Target, a DUF2267 domain-containing protein from Brevundimonas: MSPQTQPTLTFDTLIARAAEAVDLTPGQVRAALTGALGLLDKHADRGPLADLYAALPGAEHAAGSPEARPRGGGLFGGLMKSAGGVSGAAIADAMGALDGMKRIGVDKDDLKRLLPVAREQVTQATGQDLLGDVIRTVPGVGPMLGG

Starting minibinder, 94 residues: SKEYEQLIEILEEAYKDFKPYLKKDALEDIKKIVKEAKKIPKDEIPFLVFDAFYLLYLVSRSINELPDSKIKKKLIKKILKYLKKVIEISEKLN

The target site is helical, with a hydrophobic surface formed by Leu75, Phe76, Leu79, Met80, Ile91, Met95 and Met144, and charges at Asp99, Lys102, Lys108 and Lys112. The binder covers it mainly with helices 3 and 4. All structures and outcomes here are computed, not measured, and real binding may differ.

Each variant is built on the reference, the best design so far, initially the starting sequence. Mutated residues are the binder's, and the residues they contact are the target's.

The first variant combines p.Phe50Trp, p.Phe53Gln and p.Tyr54Met on helix 3. All three original rings touch target Met95, and Tyr54 hydrogen-bonds to Asp99. When these mutations enter the reference, predicted binding declines sharply. Trp50 finds broad hydrophobic contact, but Gln53 only grazes the target and Met54 loses the hydrogen bond. Those losses may outweigh anything tryptophan adds.

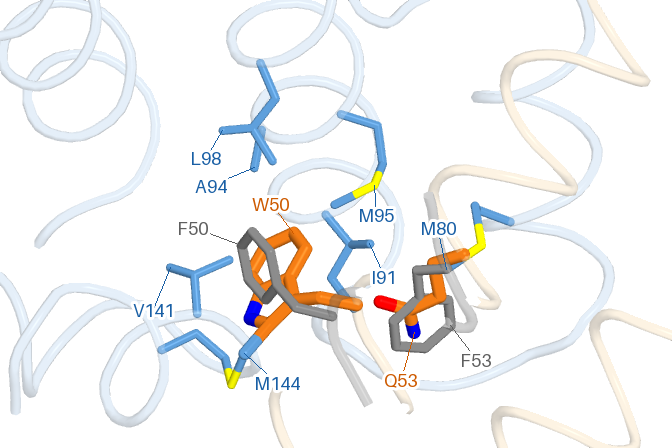
Mutations p.Phe50Trp and p.Phe53Gln near target Met80, Met95 and Met144, with old side chains gray, new ones orange and target residues blue. The close-ups each come from a single predicted structure, whose polar contacts are dashed; only those that persist from model to model count as bonds in the text.

Next come p.Leu56Ile, p.Tyr57Glu and p.Leu83Glu. Leu56 brushes target Phe76, Tyr57 contacts Phe76, Met95 and Asp99, and Leu83 lies against Phe76, Leu79 and Met80. Relative to the reference, the set is predicted to strongly disfavor complex formation. No reliable bound arrangement emerges, plausibly because two carboxylates would face hydrophobic surface, one beside an aspartate.

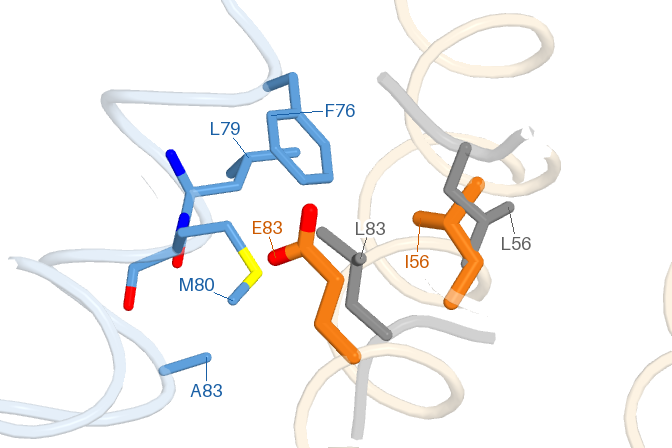
Mutations p.Leu83Glu and p.Leu56Ile with target Phe76, Leu79 and Met80.

Another variant carries p.Asp29Ser, p.Phe50Tyr and p.Asn64Arg. Asp29, on helix 2, pairs with target Lys102, Phe50 touches Met95, Met144 and Leu145, and Asn64 meets Leu75. The substitutions reduce predicted affinity. Tyr50 hydrogen-bonds to Lys102 and Arg64 keeps Leu75, but the salt bridge and some neighboring contacts with target Met144 disappear, and either loss could contribute.

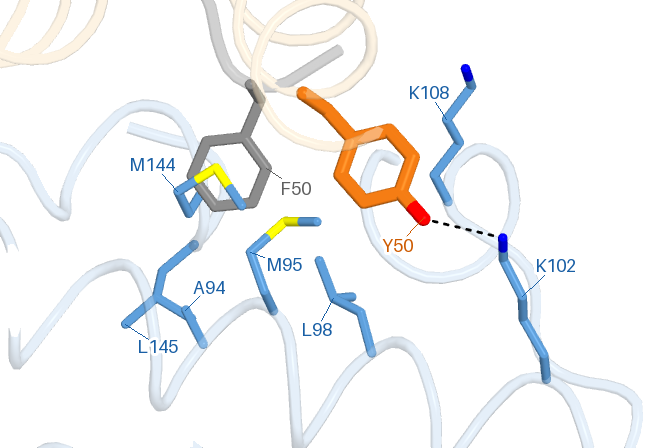
Mutation p.Phe50Tyr with target Met95, Lys102 and Met144.

Mutation p.Tyr54Lys replaces a ring that rests on target Met95 and Leu98 and bonds to Asp99. Its basic effect in the model is to reduce binding. Lysine merely skims Met95, suggesting that a positive charge near Asp99 cannot replace the ring's packing and hydrogen bond.

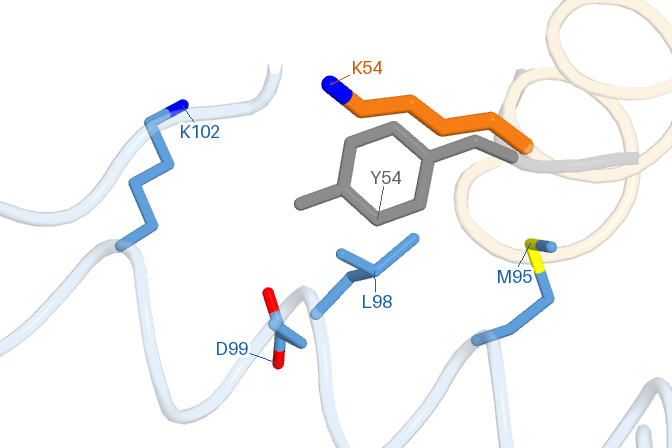
Mutation p.Tyr54Lys with target Met95, Leu98 and Asp99.

Mutation p.Glu44Leu changes a loop residue that forms a salt bridge with target Lys112. The predicted binding outlook is likely neutral, and the reference stands. Leucine makes no lasting contact, so this bridge seems to contribute little.

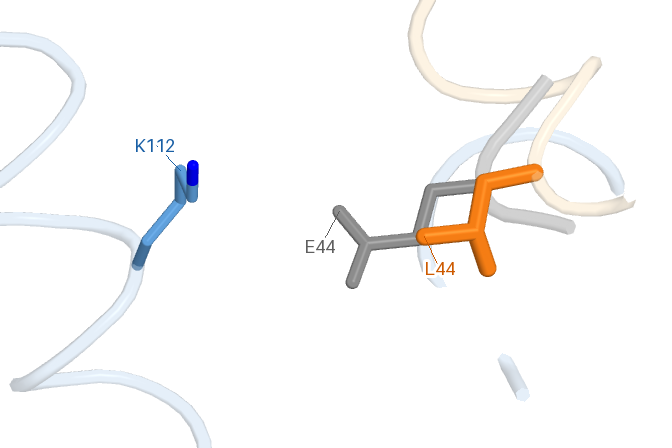
Mutation p.Glu44Leu with target Lys112.

Consider p.Pro46Asn, early in helix 3, where proline leans on target Met144. It is predicted to help binding, and the variant becomes the reference. Asn46 keeps that contact, and binder Asn94 now reaches Met144 too. Later models show Asn46 hydrogen-bonding to the Met144 backbone, which proline cannot do and which may explain the gain.

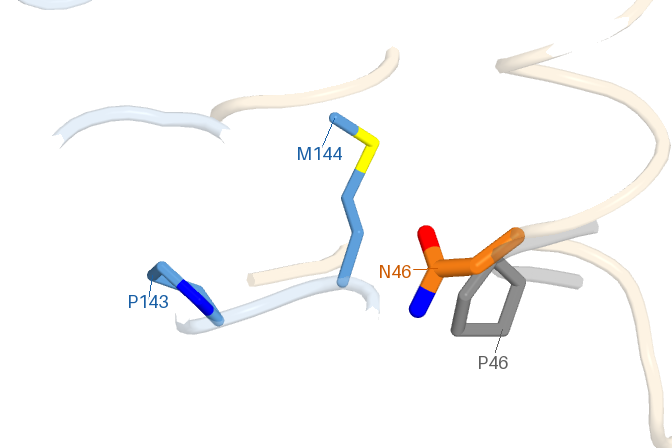
Mutation p.Pro46Asn with target Pro143 and Met144.

Mutation p.Phe53Ala alters the residue seated among target Met80, Ile91 and Met95. When it is introduced, modelled binding falls steeply. Alanine reaches only Met95, probably leaving a hydrophobic gap in the middle of the interface.

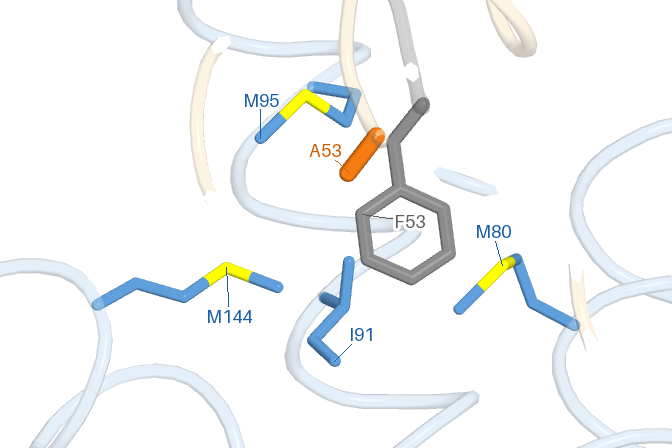
Mutation p.Phe53Ala with target Met80, Ile91 and Met95.

Farther along helix 3, p.Asn64Phe replaces a side chain touching target Leu75. Compared with the reference, it seems to disfavor the modelled complex. Phenylalanine contacts both Leu75 and Leu79, while binder Ile76 and Leu80 each lose one of those partners. The ring may simply displace existing packing.

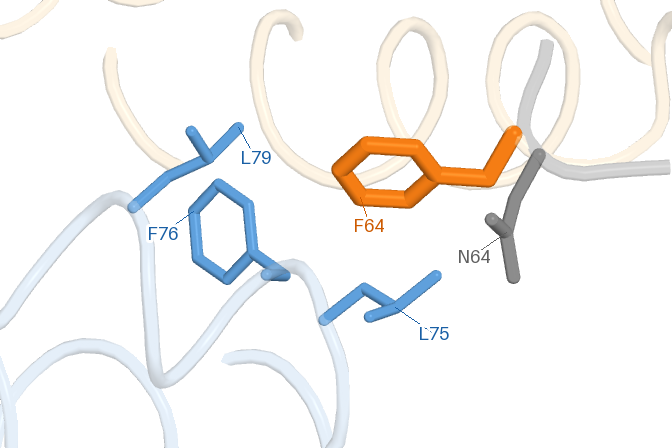
Mutation p.Asn64Phe with target Leu75 and Leu79.

Mutation p.Ser60Tyr changes a small helix 3 residue facing target Leu75 and Phe76. The substitution greatly reduces predicted affinity. Tyrosine adds Leu79, but binder Asn64 and Ile76 both lose Leu75, which suggests crowding.

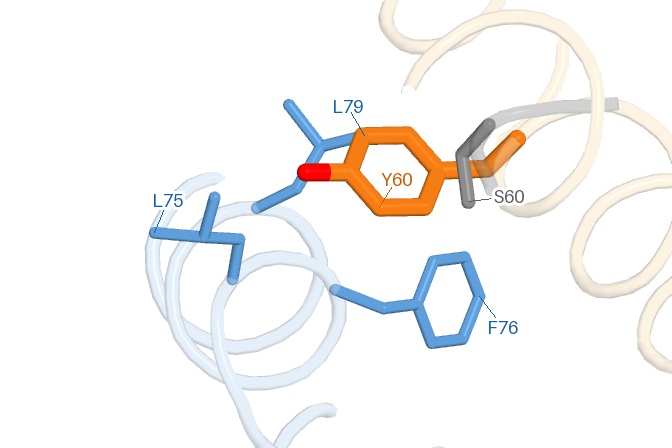
Mutation p.Ser60Tyr with target Leu75, Phe76 and Leu79.

The next variant joins p.Ile40Glu, p.Leu58Val and p.Ile76Ala. Loop residue Ile40 has no stable partner, Leu58 grazes target Asp99, and Ile76, on helix 4, touches Leu75 and Leu79. Together they basically leave predicted binding as it was, and none is kept. Glu40 pairs with Lys108 and Lys112, Val58 makes no contact, and Ala76 hardly reaches the leucines. The new salt bridges may offset the thinner packing and the lost hydrogen bond from binder Tyr57.

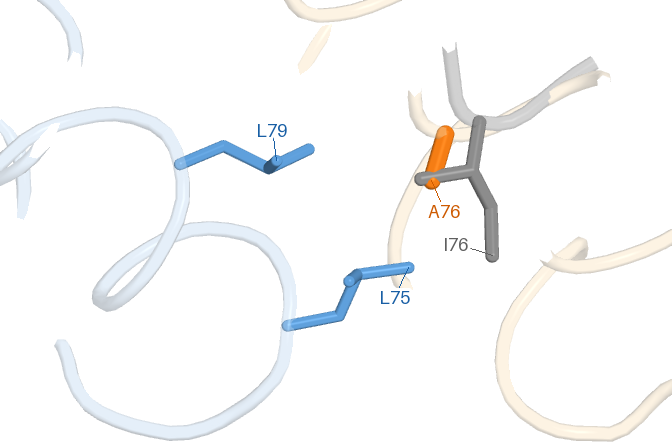
Mutation p.Ile76Ala with target Leu75 and Leu79.

Mutation p.Ser60Ile returns to the serine beside target Leu75 and Phe76. The computed binding outlook is likely negative. Isoleucine gains Leu79, while binder Ile79 loses it and binder Leu83 loses Phe76. Again, added bulk appears to compete with helix 4.

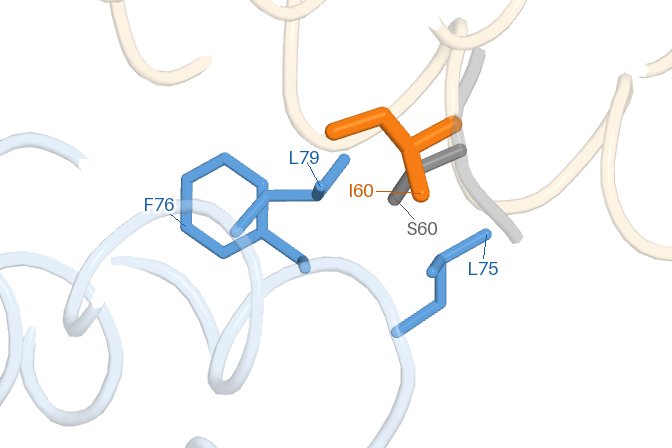
Mutation p.Ser60Ile with target Leu75, Phe76 and Leu79.

Now take p.Glu44Met, p.Phe53Leu and p.Leu80Gln. Glu44 pairs with target Lys112, Phe53 contacts Met80, Ile91 and Met95, and Leu80 touches Leu79. The set is expected to hurt binding badly. Met44 drops the bridge, Leu53 trades Met80 for Met144, and Gln80 retains Leu79. Losing the ring is a plausible cause, given the alanine result, though it is not isolated here.

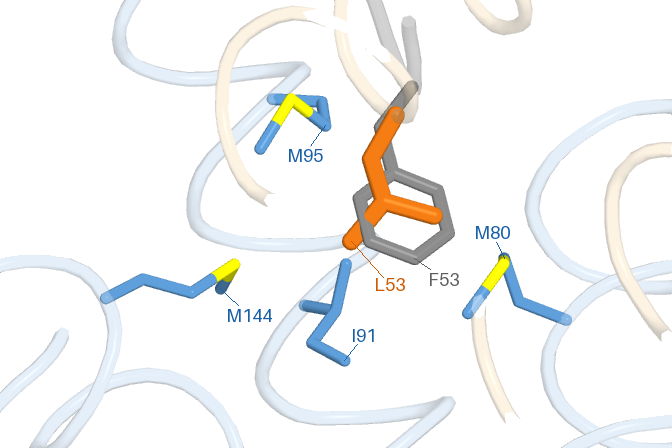
Mutation p.Phe53Leu with target Met80, Ile91, Met95 and Met144.

Mutations p.Asp29Glu, p.Phe47Trp and p.Leu83Ile come together. Asp29 pairs with target Lys102, Phe47 rests on Lys112, and Leu83 meets Phe76, Leu79 and Met80. When they are introduced, predicted binding improves, and all three join the reference. Glu29 and Ile83 keep the same partners, while Trp47 extends to Lys108 and Leu145, and binder Phe50 and Tyr54 gain contacts. The larger ring may help by covering the lysines' aliphatic stems, but no single mutation can be credited.

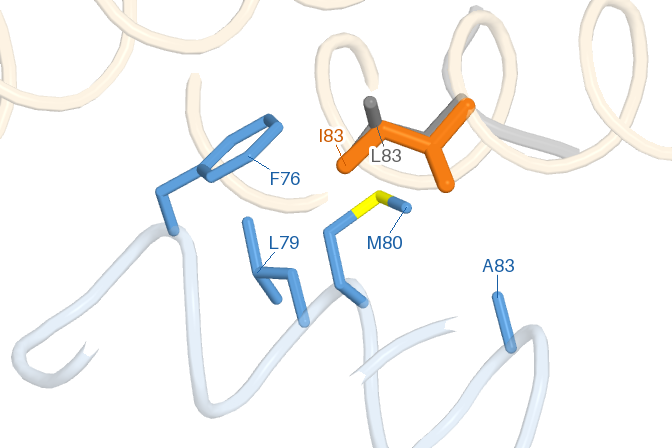
Mutation p.Leu83Ile with target Phe76, Leu79 and Met80.

Mutation p.Ile83Val shortens the helix 4 residue touching target Phe76, Leu79 and Met80. Relative to the reference, it seems to leave modelled complex formation unaffected, and it is not adopted. Valine holds only Met80, but binder Ile87 regains that methionine, perhaps compensating.

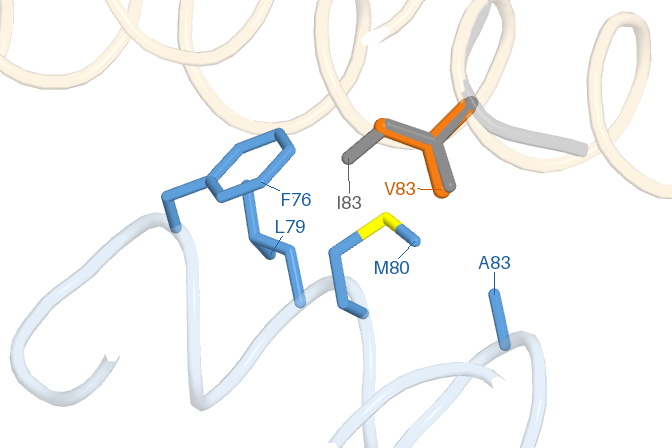
Mutation p.Ile83Val with target Phe76, Leu79 and Met80.

Another variant combines p.Ile40Phe, p.Phe53Tyr and p.Ser60Glu. Ile40 skims target Lys108, Phe53 sits among Met80, Ile91 and Met95, and Ser60 touches Phe76. The substitutions lower predicted affinity. Phe40 and Tyr53 keep those contacts and Glu60 adds Leu75, while binder Phe50 loses Leu98 and Lys108. Placing a hydroxyl and a charge against hydrophobic surface may be the cost.

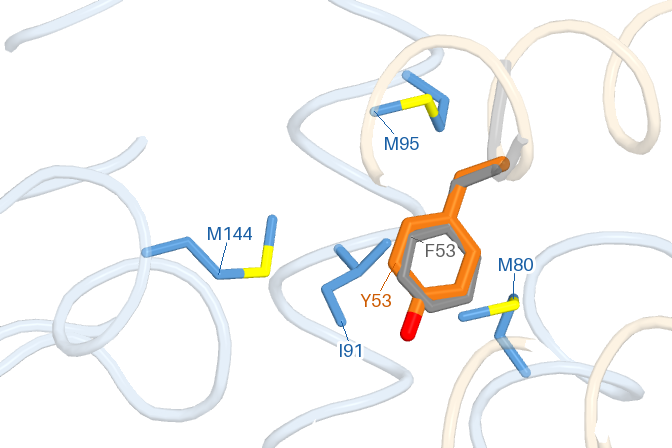
Mutation p.Phe53Tyr with target Met80, Ile91 and Met95.

Mutation p.Leu80Val changes a helix 4 residue lying against target Leu79. In essence it leaves computed binding unchanged, and the reference stays. Valine still reaches Leu79, so the shorter side chain appears sufficient.

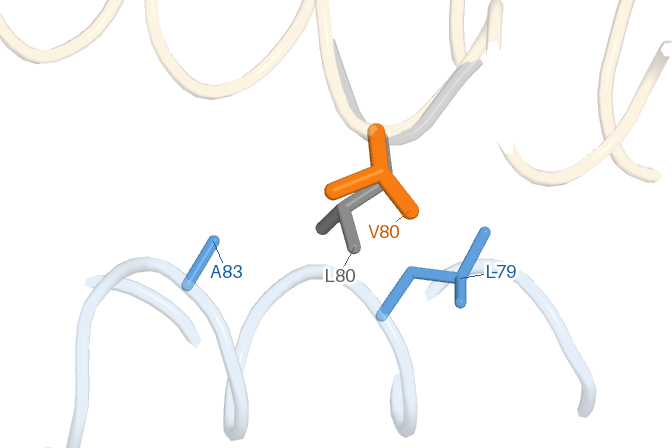
Mutation p.Leu80Val with target Leu79 and Ala83.

Next are p.Asn46Tyr, p.Ile76Met and p.Ile83Trp. Asn46 bonds to the target Met144 backbone, Ile76 touches Leu75 and Leu79, and Ile83 contacts Phe76, Leu79 and Met80. The predicted binding outlook is likely negative. Tyr46 lies on Pro143 and Met144 without the hydrogen bond, Met76 moves to Phe76, and Trp83 reaches Met80, Ile91 and Ala92. The binder shifts and its Phe53 loses Met80, possibly because the larger residues do not fit the original arrangement.

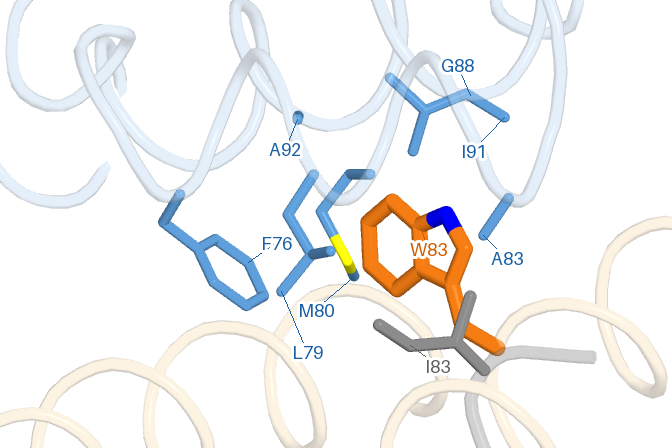
Mutation p.Ile83Trp with target Met80, Ile91 and Ala92.

Consider p.Arg61Tyr, on helix 3, where arginine forms a salt bridge with target Asp99. It makes no appreciable difference to predicted binding and is not retained. Tyrosine finds no consistent partner. The bridge may be dispensable because binder Tyr54 and Tyr57 already engage Asp99.

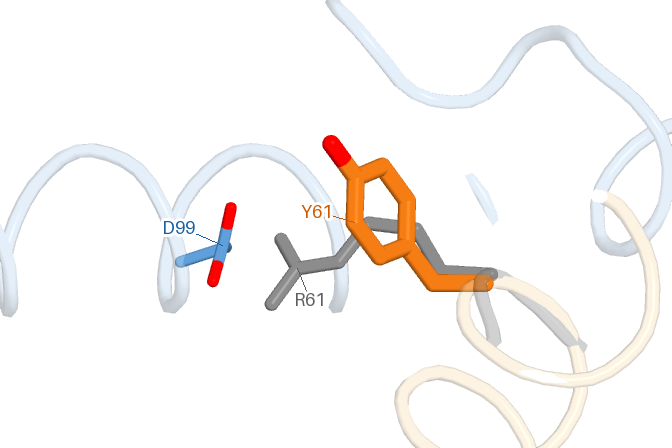
Mutation p.Arg61Tyr with target Asp99.

The best design carries p.Asp29Glu, p.Pro46Asn, p.Phe47Trp and p.Leu83Ile. It is predicted to bind far better than the start, with a confidently modelled interface.

Final sequence: SKEYEQLIEILEEAYKDFKPYLKKDALEEIKKIVKEAKKIPKDEINWLVFDAFYLLYLVSRSINELPDSKIKKKLIKKILKYIKKVIEISEKLN

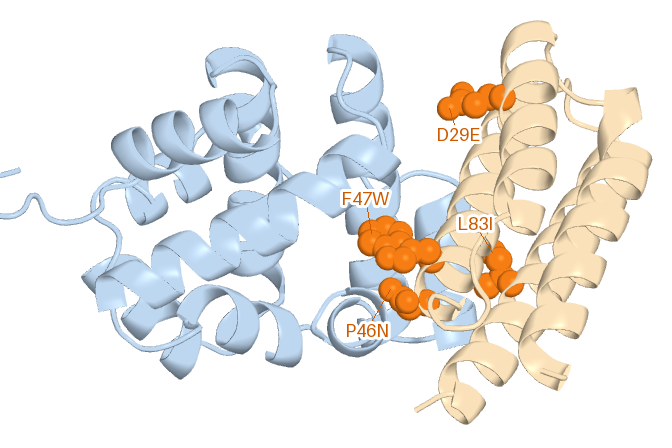
The whole final complex, with the target pale blue, the binder pale orange and side chains that differ from the start as orange spheres.

The predictions favor an aromatic face on binder helix 3, built from Phe50, Phe53, Tyr54 and Tyr57 around target Met95. The evidence is clearest for phenylalanine at 53 and tyrosine at 54, which, like Tyr57, combines packing with a hydrogen bond to target Asp99. They also favor asparagine at binder position 46 beside target Met144, a small residue at 60, and Glu29, Trp47 and Ile83 as a set. On helix 4, medium aliphatic side chains suit the surface around target Leu79 and Met80, with valine tolerated at binder position 80 or 83. The salt bridges from binder positions 44 and 61 each appear optional. The changes to avoid are removing the central rings, adding bulk at 60 or 64 and, judging from combined mutations, placing carboxylates against the hydrophobic surface.